Student: A lone tyrosine is the only aromatic residue in this helical site on a bacterial RelE/StbE family toxin, an mRNA interferase of a type II toxin-antitoxin system.

The target sequence: MDVIWEPEAEADLDSILEYIAKDNIEAAIYVTNEIYQQVSMMLAPVSRRGKKGRVAGTMELVILRTPYIAVYAKKGPLLRIIKVLHGSEVLRFGALKVR

The starting nanobody: QVQLQESGGGLVQAGGSLRLSCAASGRTSSLVAVGWFRQAPGKEREFVATVIGPAGVIVYADFVKGRFTLSRDNAKNMVYLQMNSLKPEDTAVYYCGAGRNWLQVRDASNYDYWGQGTQVTVSS

What surrounds that tyrosine?

Tutor: Along with Y36, the target offers hydrophobic L13, L17, A21, I25 and I29, acidic E10, D14, E18 and E26, and polar T32, N33 and Q37. Every structure and effect here is computed, and none is measured. Edits are always in the nanobody, and both chains are numbered sequentially.

Student: The first trial changes A to P at position 55 and G to A at position 56, in CDR2. A55 rests against target E18, while G56 has no steady contact. What happens?

Tutor: A predicted loss, with no reliable placement on the target. Both edits restrict the backbone, which may strain the loop.

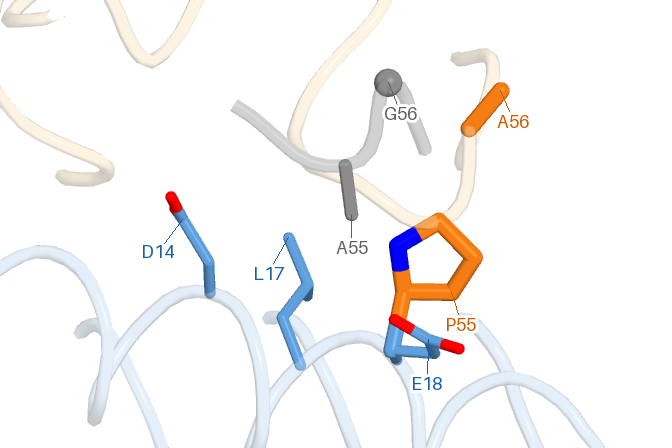
A to P at position 55 and G to A at position 56 near target D14, L17 and E18, with old side chains gray, new ones orange and target residues blue. The close-ups each come from a single predicted structure, whose polar contacts are dashed; the text counts only contacts that most of the models share.

Student: And Q to N at position 104, in CDR3, where glutamine grazes target N33?

Tutor: Predicted binding is about unchanged, though the shorter amide's pose is uncertain. The start remains the current lead.

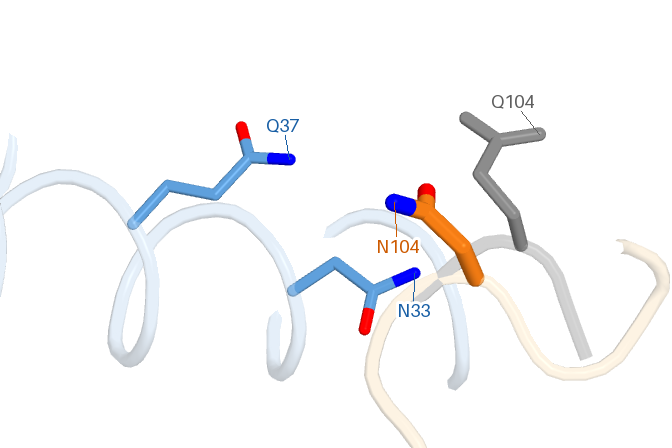
Q to N at position 104, with target N33 and Q37.

Student: What about Q to Y at position 104, beside that same N33?

Tutor: Again no real predicted change, and no dependable pose. This side chain seems to matter little.

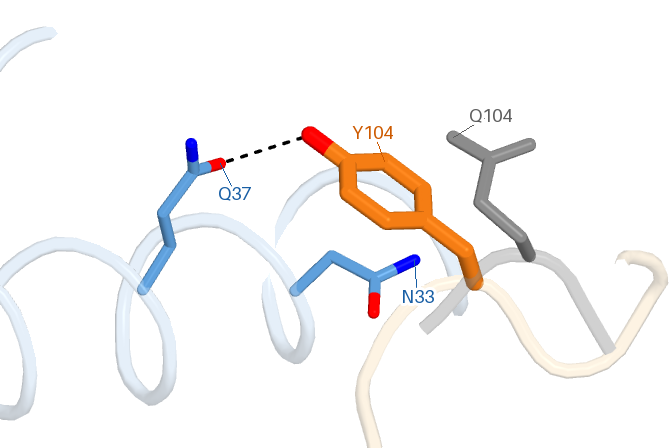
Q to Y at position 104, with target N33 and Q37.

Student: R106 in CDR3 forms a salt bridge with target E26. What does R to S at position 106 do?

Tutor: The variant is expected to be a weaker binder, and its pose is unresolved. Serine may be too short to reach the target.

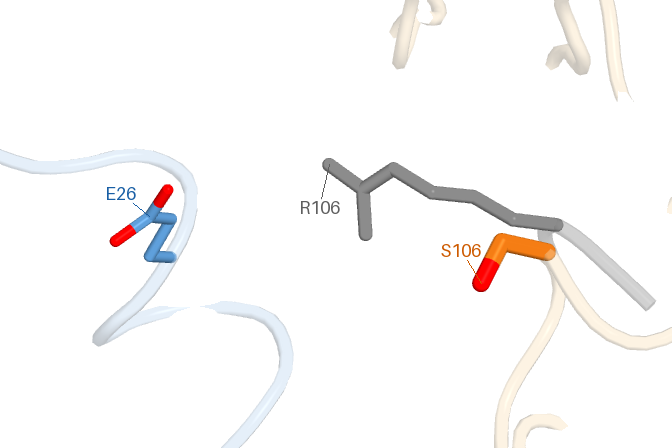
R to S at position 106, with target E26.

Student: Next is V to A at position 59, in CDR2. Valine only brushes target I25 and I29.

Tutor: A large predicted gain makes this the current lead. A59 packs against I25. Nanobody I52 gains target I29, V57 gains E18, and the Q104 backbone hydrogen-bonds to N33, which L103 leaves. The smaller side chain probably lets the surfaces settle together.

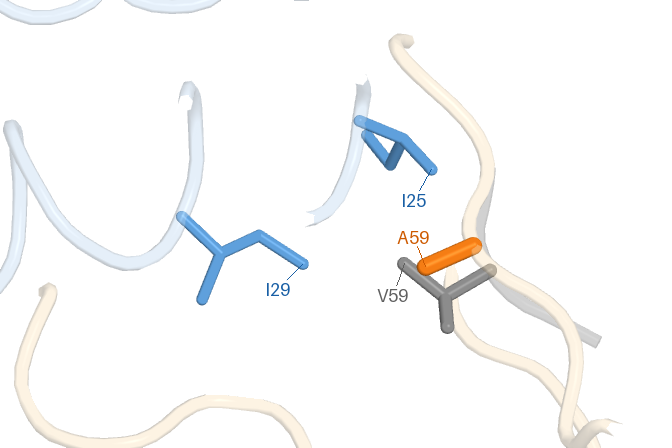
V to A at position 59, with target I25 and I29.

Student: How about G to D at position 53, where glycine skims target D14?

Tutor: A large predicted loss, without a trustworthy pose. Aspartate might crowd the loop as well as repel D14.

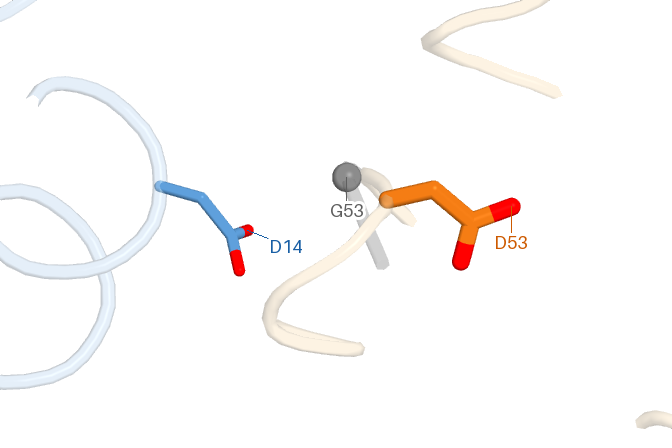
G to D at position 53, laid onto the earlier design's pose, with target D14.

Student: In the current lead, A55 meets target E18 and its backbone hydrogen-bonds to D14. What of A to Y at position 55?

Tutor: Expect a much weaker binder. No convincing pose emerges, perhaps because the ring cannot fit so near the helix.

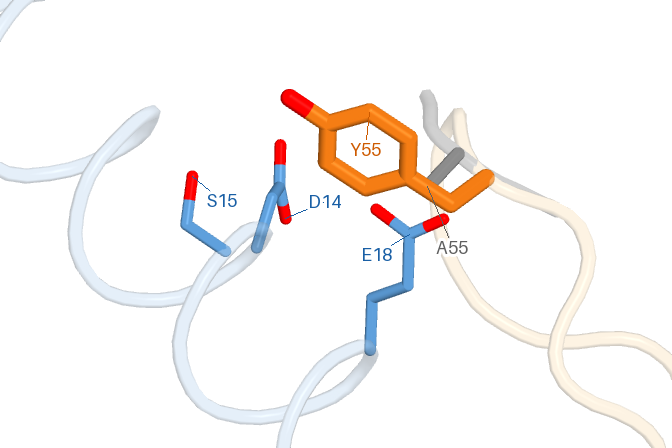
A to Y at position 55, with target D14, S15 and E18.

Student: Now I to H at position 52, with W to M at position 102. I52 touches target L17 and I29; W102 spans L13, D14, L17 and Y36.

Tutor: The predicted loss is large and the placement uncertain. Both edits disturb hydrophobic packing, so neither can be singled out.

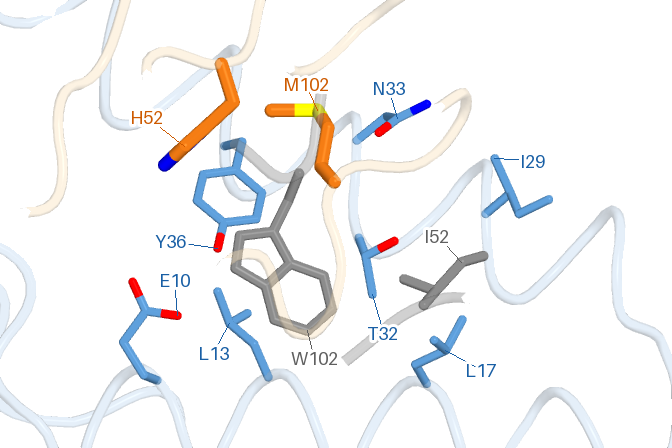
I to H at position 52 and W to M at position 102, with target E10, L13, L17, I29, T32, N33 and Y36.

Student: And G to R at position 53, that glycine just short of target D14?

Tutor: Another large predicted loss, with no settled pose. Since both charges fare badly, the position likely needs glycine's small size or flexibility.

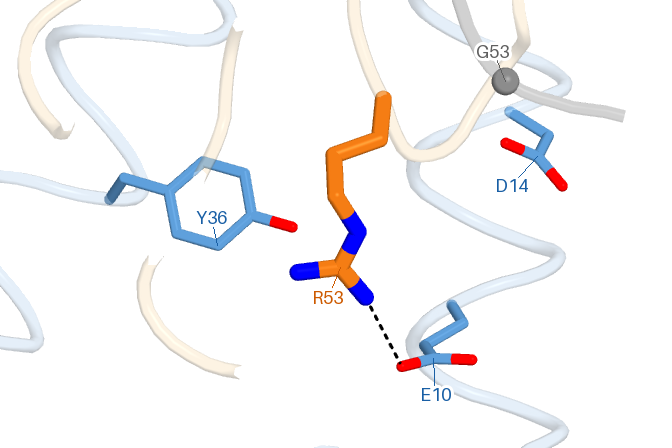
G to R at position 53, with target E10, D14 and Y36.

Student: What about I to Y at position 52, where isoleucine lies against target L17 and I29?

Tutor: This is expected to be a far weaker binder, and it cannot be placed reliably. The space may be too tight for a ring.

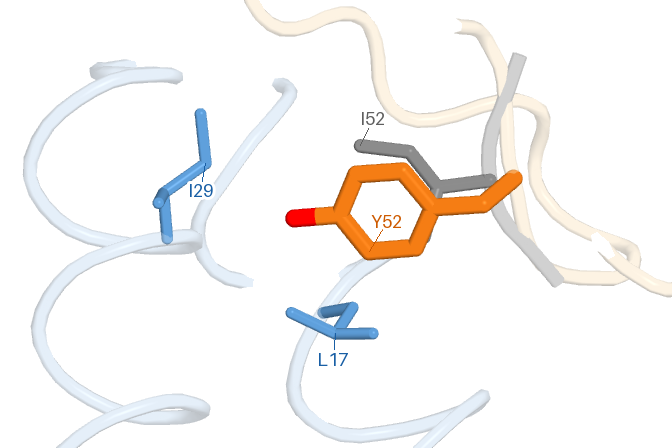
I to Y at position 52, with target L17 and I29.

Student: In the current lead, R106 leans on target I29. How does R to W at position 106 fare?

Tutor: It brings a large predicted loss and an uncertain pose. The broad, rigid indole may not fit where a flexible chain does.

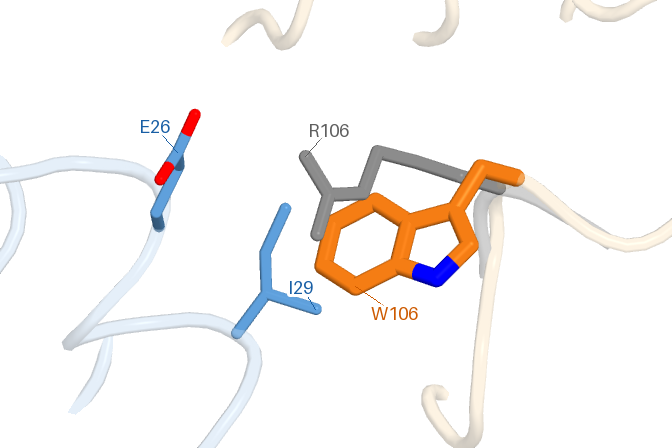
R to W at position 106, laid onto the earlier design's pose, with target E26 and I29.

Student: Take P to K at position 54 with A to S at position 55. P54 packs against target D14; A55 has its backbone bond to D14 and touches E18.

Tutor: A predicted gain, and the pair joins the current lead. Both backbones now hydrogen-bond to D14, and S55 adds its hydroxyl while keeping E18. Nanobody W102 also gains target T32. Better bonding to the carboxylate plausibly helps, though the edits share the credit.

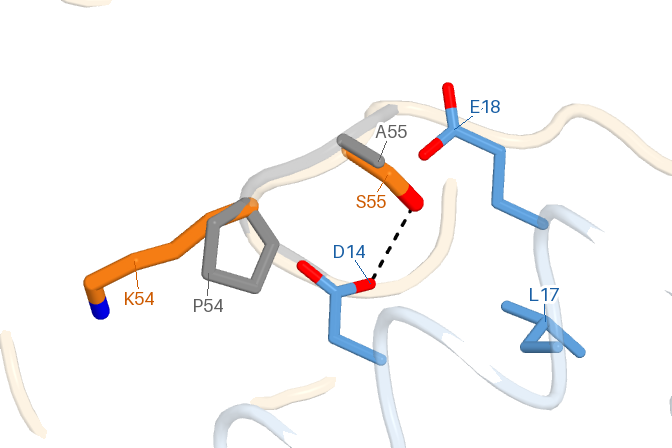
P to K at position 54 and A to S at position 55, with target D14, L17 and E18.

Student: Then S to D at position 29, in CDR1, with A to V at position 59? Nanobody S29 has no steady contact, and A59 sits on target I25.

Tutor: The pair gives a predicted loss. Nanobody D29 makes no steady contact either. V59 shifts to target I29, which I52 and R106 lose, suggesting that valine displaces them.

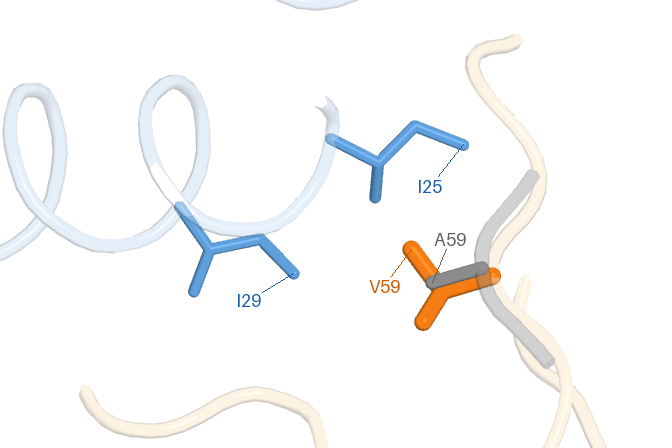
A to V at position 59, with target I25 and I29.

Student: What about V to N at position 57 and I to T at position 58? V57 covers target L17, E18 and A21; I58 grazes I25.

Tutor: A weaker binder is expected. N57 keeps only A21, and T58 still grazes I25. Nanobody K54 packs against target D14, but S55 loses its bonds there and A59 leaves I25. Polar replacements may suit this largely hydrophobic patch poorly.

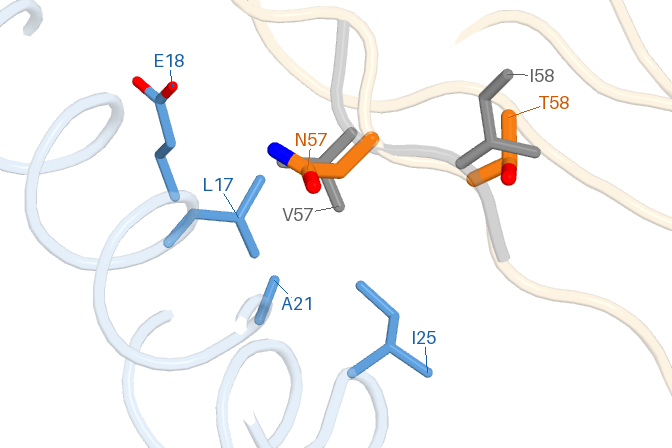
V to N at position 57 and I to T at position 58, with target L17, E18, A21 and I25.

Student: Consider V to P at position 57, on that same patch, with L to K at position 103. L103 contacts target Y36 and Q37.

Tutor: That is a large predicted loss. P57 gives up E18 and K103 gives up Q37, while nanobody A59 and R106 lose target I25 and I29 respectively. Either the backbone constraint or the new charge could be responsible.

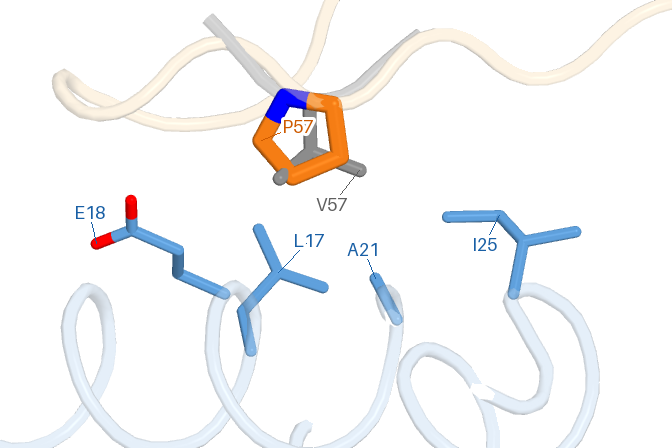
V to P at position 57, with target L17, E18, A21 and I25.

Student: And I to Q at position 52 with V to I at position 105? Both old residues touch target I29, and I52 also touches L17.

Tutor: Predicted binding holds about level, so the current lead stays. Q52 keeps only L17, and I105 keeps I29. Nanobody V57, A59 and W102 lose target E18, I25 and T32 respectively. The contacts don't explain this tolerance.

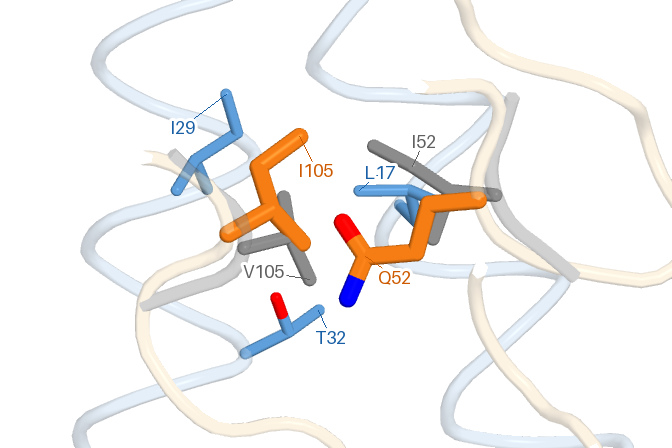
I to Q at position 52 and V to I at position 105, with target L17, I29 and T32.

Student: Now V to R at position 57 with R to Y at position 106. V57 covers target L17, E18 and A21; R106 pairs with E26 and touches I29.

Tutor: The result is a predicted loss. R57 keeps valine's partners, and Y106 keeps I29 without the salt bridge. Nanobody Q104 gains packing against target N33, but A59 leaves I25. Added bulk at either position may shift the fit.

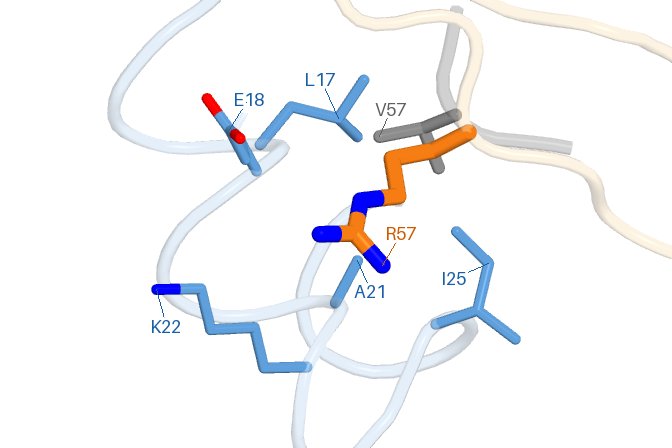
V to R at position 57, with target L17, E18, A21, K22 and I25.

Student: What does A to V at position 59 do alone, given alanine's contact with target I25?

Tutor: It is expected to be a weaker binder. V59 again moves to target I29, and I52, V105 and R106 all lose that contact. Valine thus suffices for a loss without the CDR1 edit, probably by acting as a wedge.

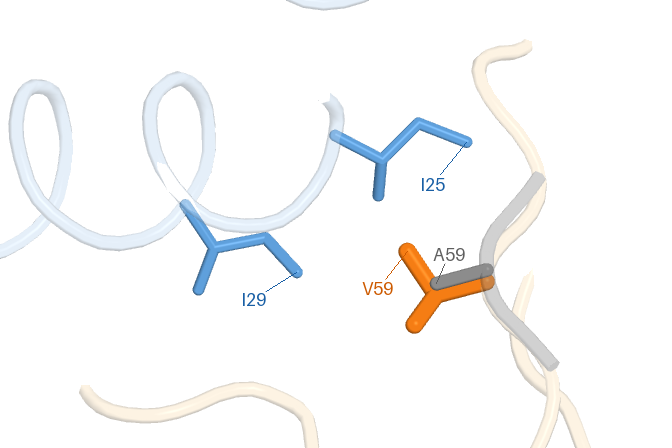
A to V at position 59, with target I25 and I29.

Student: How about Q to N at position 104 with R to L at position 106? The Q104 backbone bonds to target N33, and R106 engages E26 and I29.

Tutor: No appreciable change is predicted, and neither edit is kept. N104 retains the backbone bond, and L106 packs against I29. The salt bridge appears dispensable here if that packing remains.

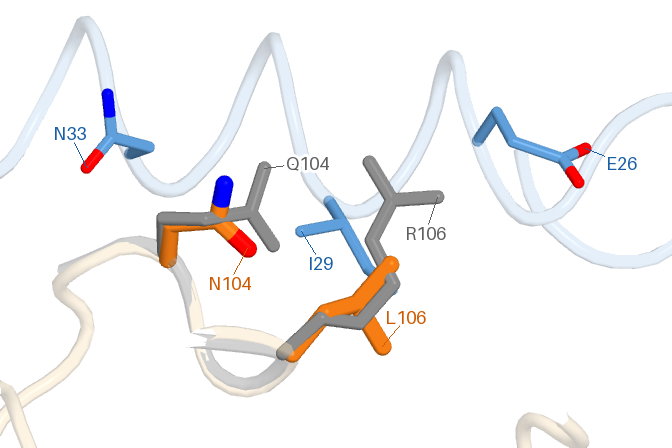
Q to N at position 104 and R to L at position 106, with target E26, I29 and N33.

Student: Which design is best overall?

Tutor: The one with K54, S55 and A59, expected to be a much stronger binder than the start, with a confidently modelled interface: QVQLQESGGGLVQAGGSLRLSCAASGRTSSLVAVGWFRQAPGKEREFVATVIGKSGVIAYADFVKGRFTLSRDNAKNMVYLQMNSLKPEDTAVYYCGAGRNWLQVRDASNYDYWGQGTQVTVSS

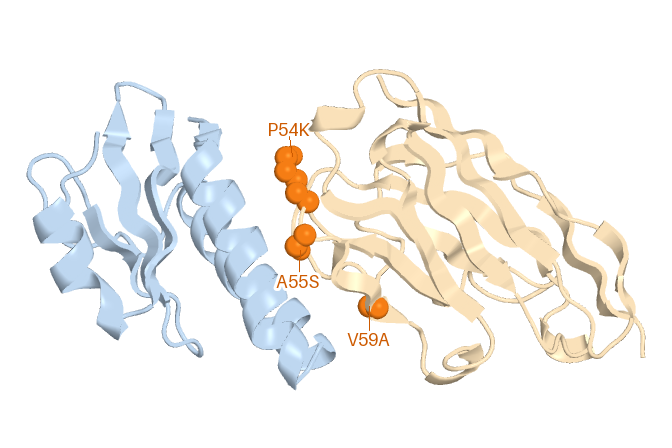
The final complex, with the target pale blue, the nanobody pale orange and side chains that differ from the start as orange spheres.

Student: So what does this target want from a binder?

Tutor: The predictions favor close hydrophobic packing with hydrogen bonds alongside. In CDR2, that means small A59 against target I25, V57 over L17 and A21, and I52 between L17 and I29. They also favor glycine at position 53, followed by K54 and S55 bonding to target D14.

In CDR3, W102 spans target L13, D14, L17, T32 and Y36, with L103 beside Y36 and Q37, though neither is tested alone. Position 104 bonds through its backbone and tolerates different side chains. V105 and arginine or leucine at position 106 cover target I29.

The predictions argue against extra bulk at position 59, either charge at 53, tyrosine at 52 or 55, and serine or tryptophan at 106. Proline at 55 or 57 also looks unpromising, though each appears only alongside another edit.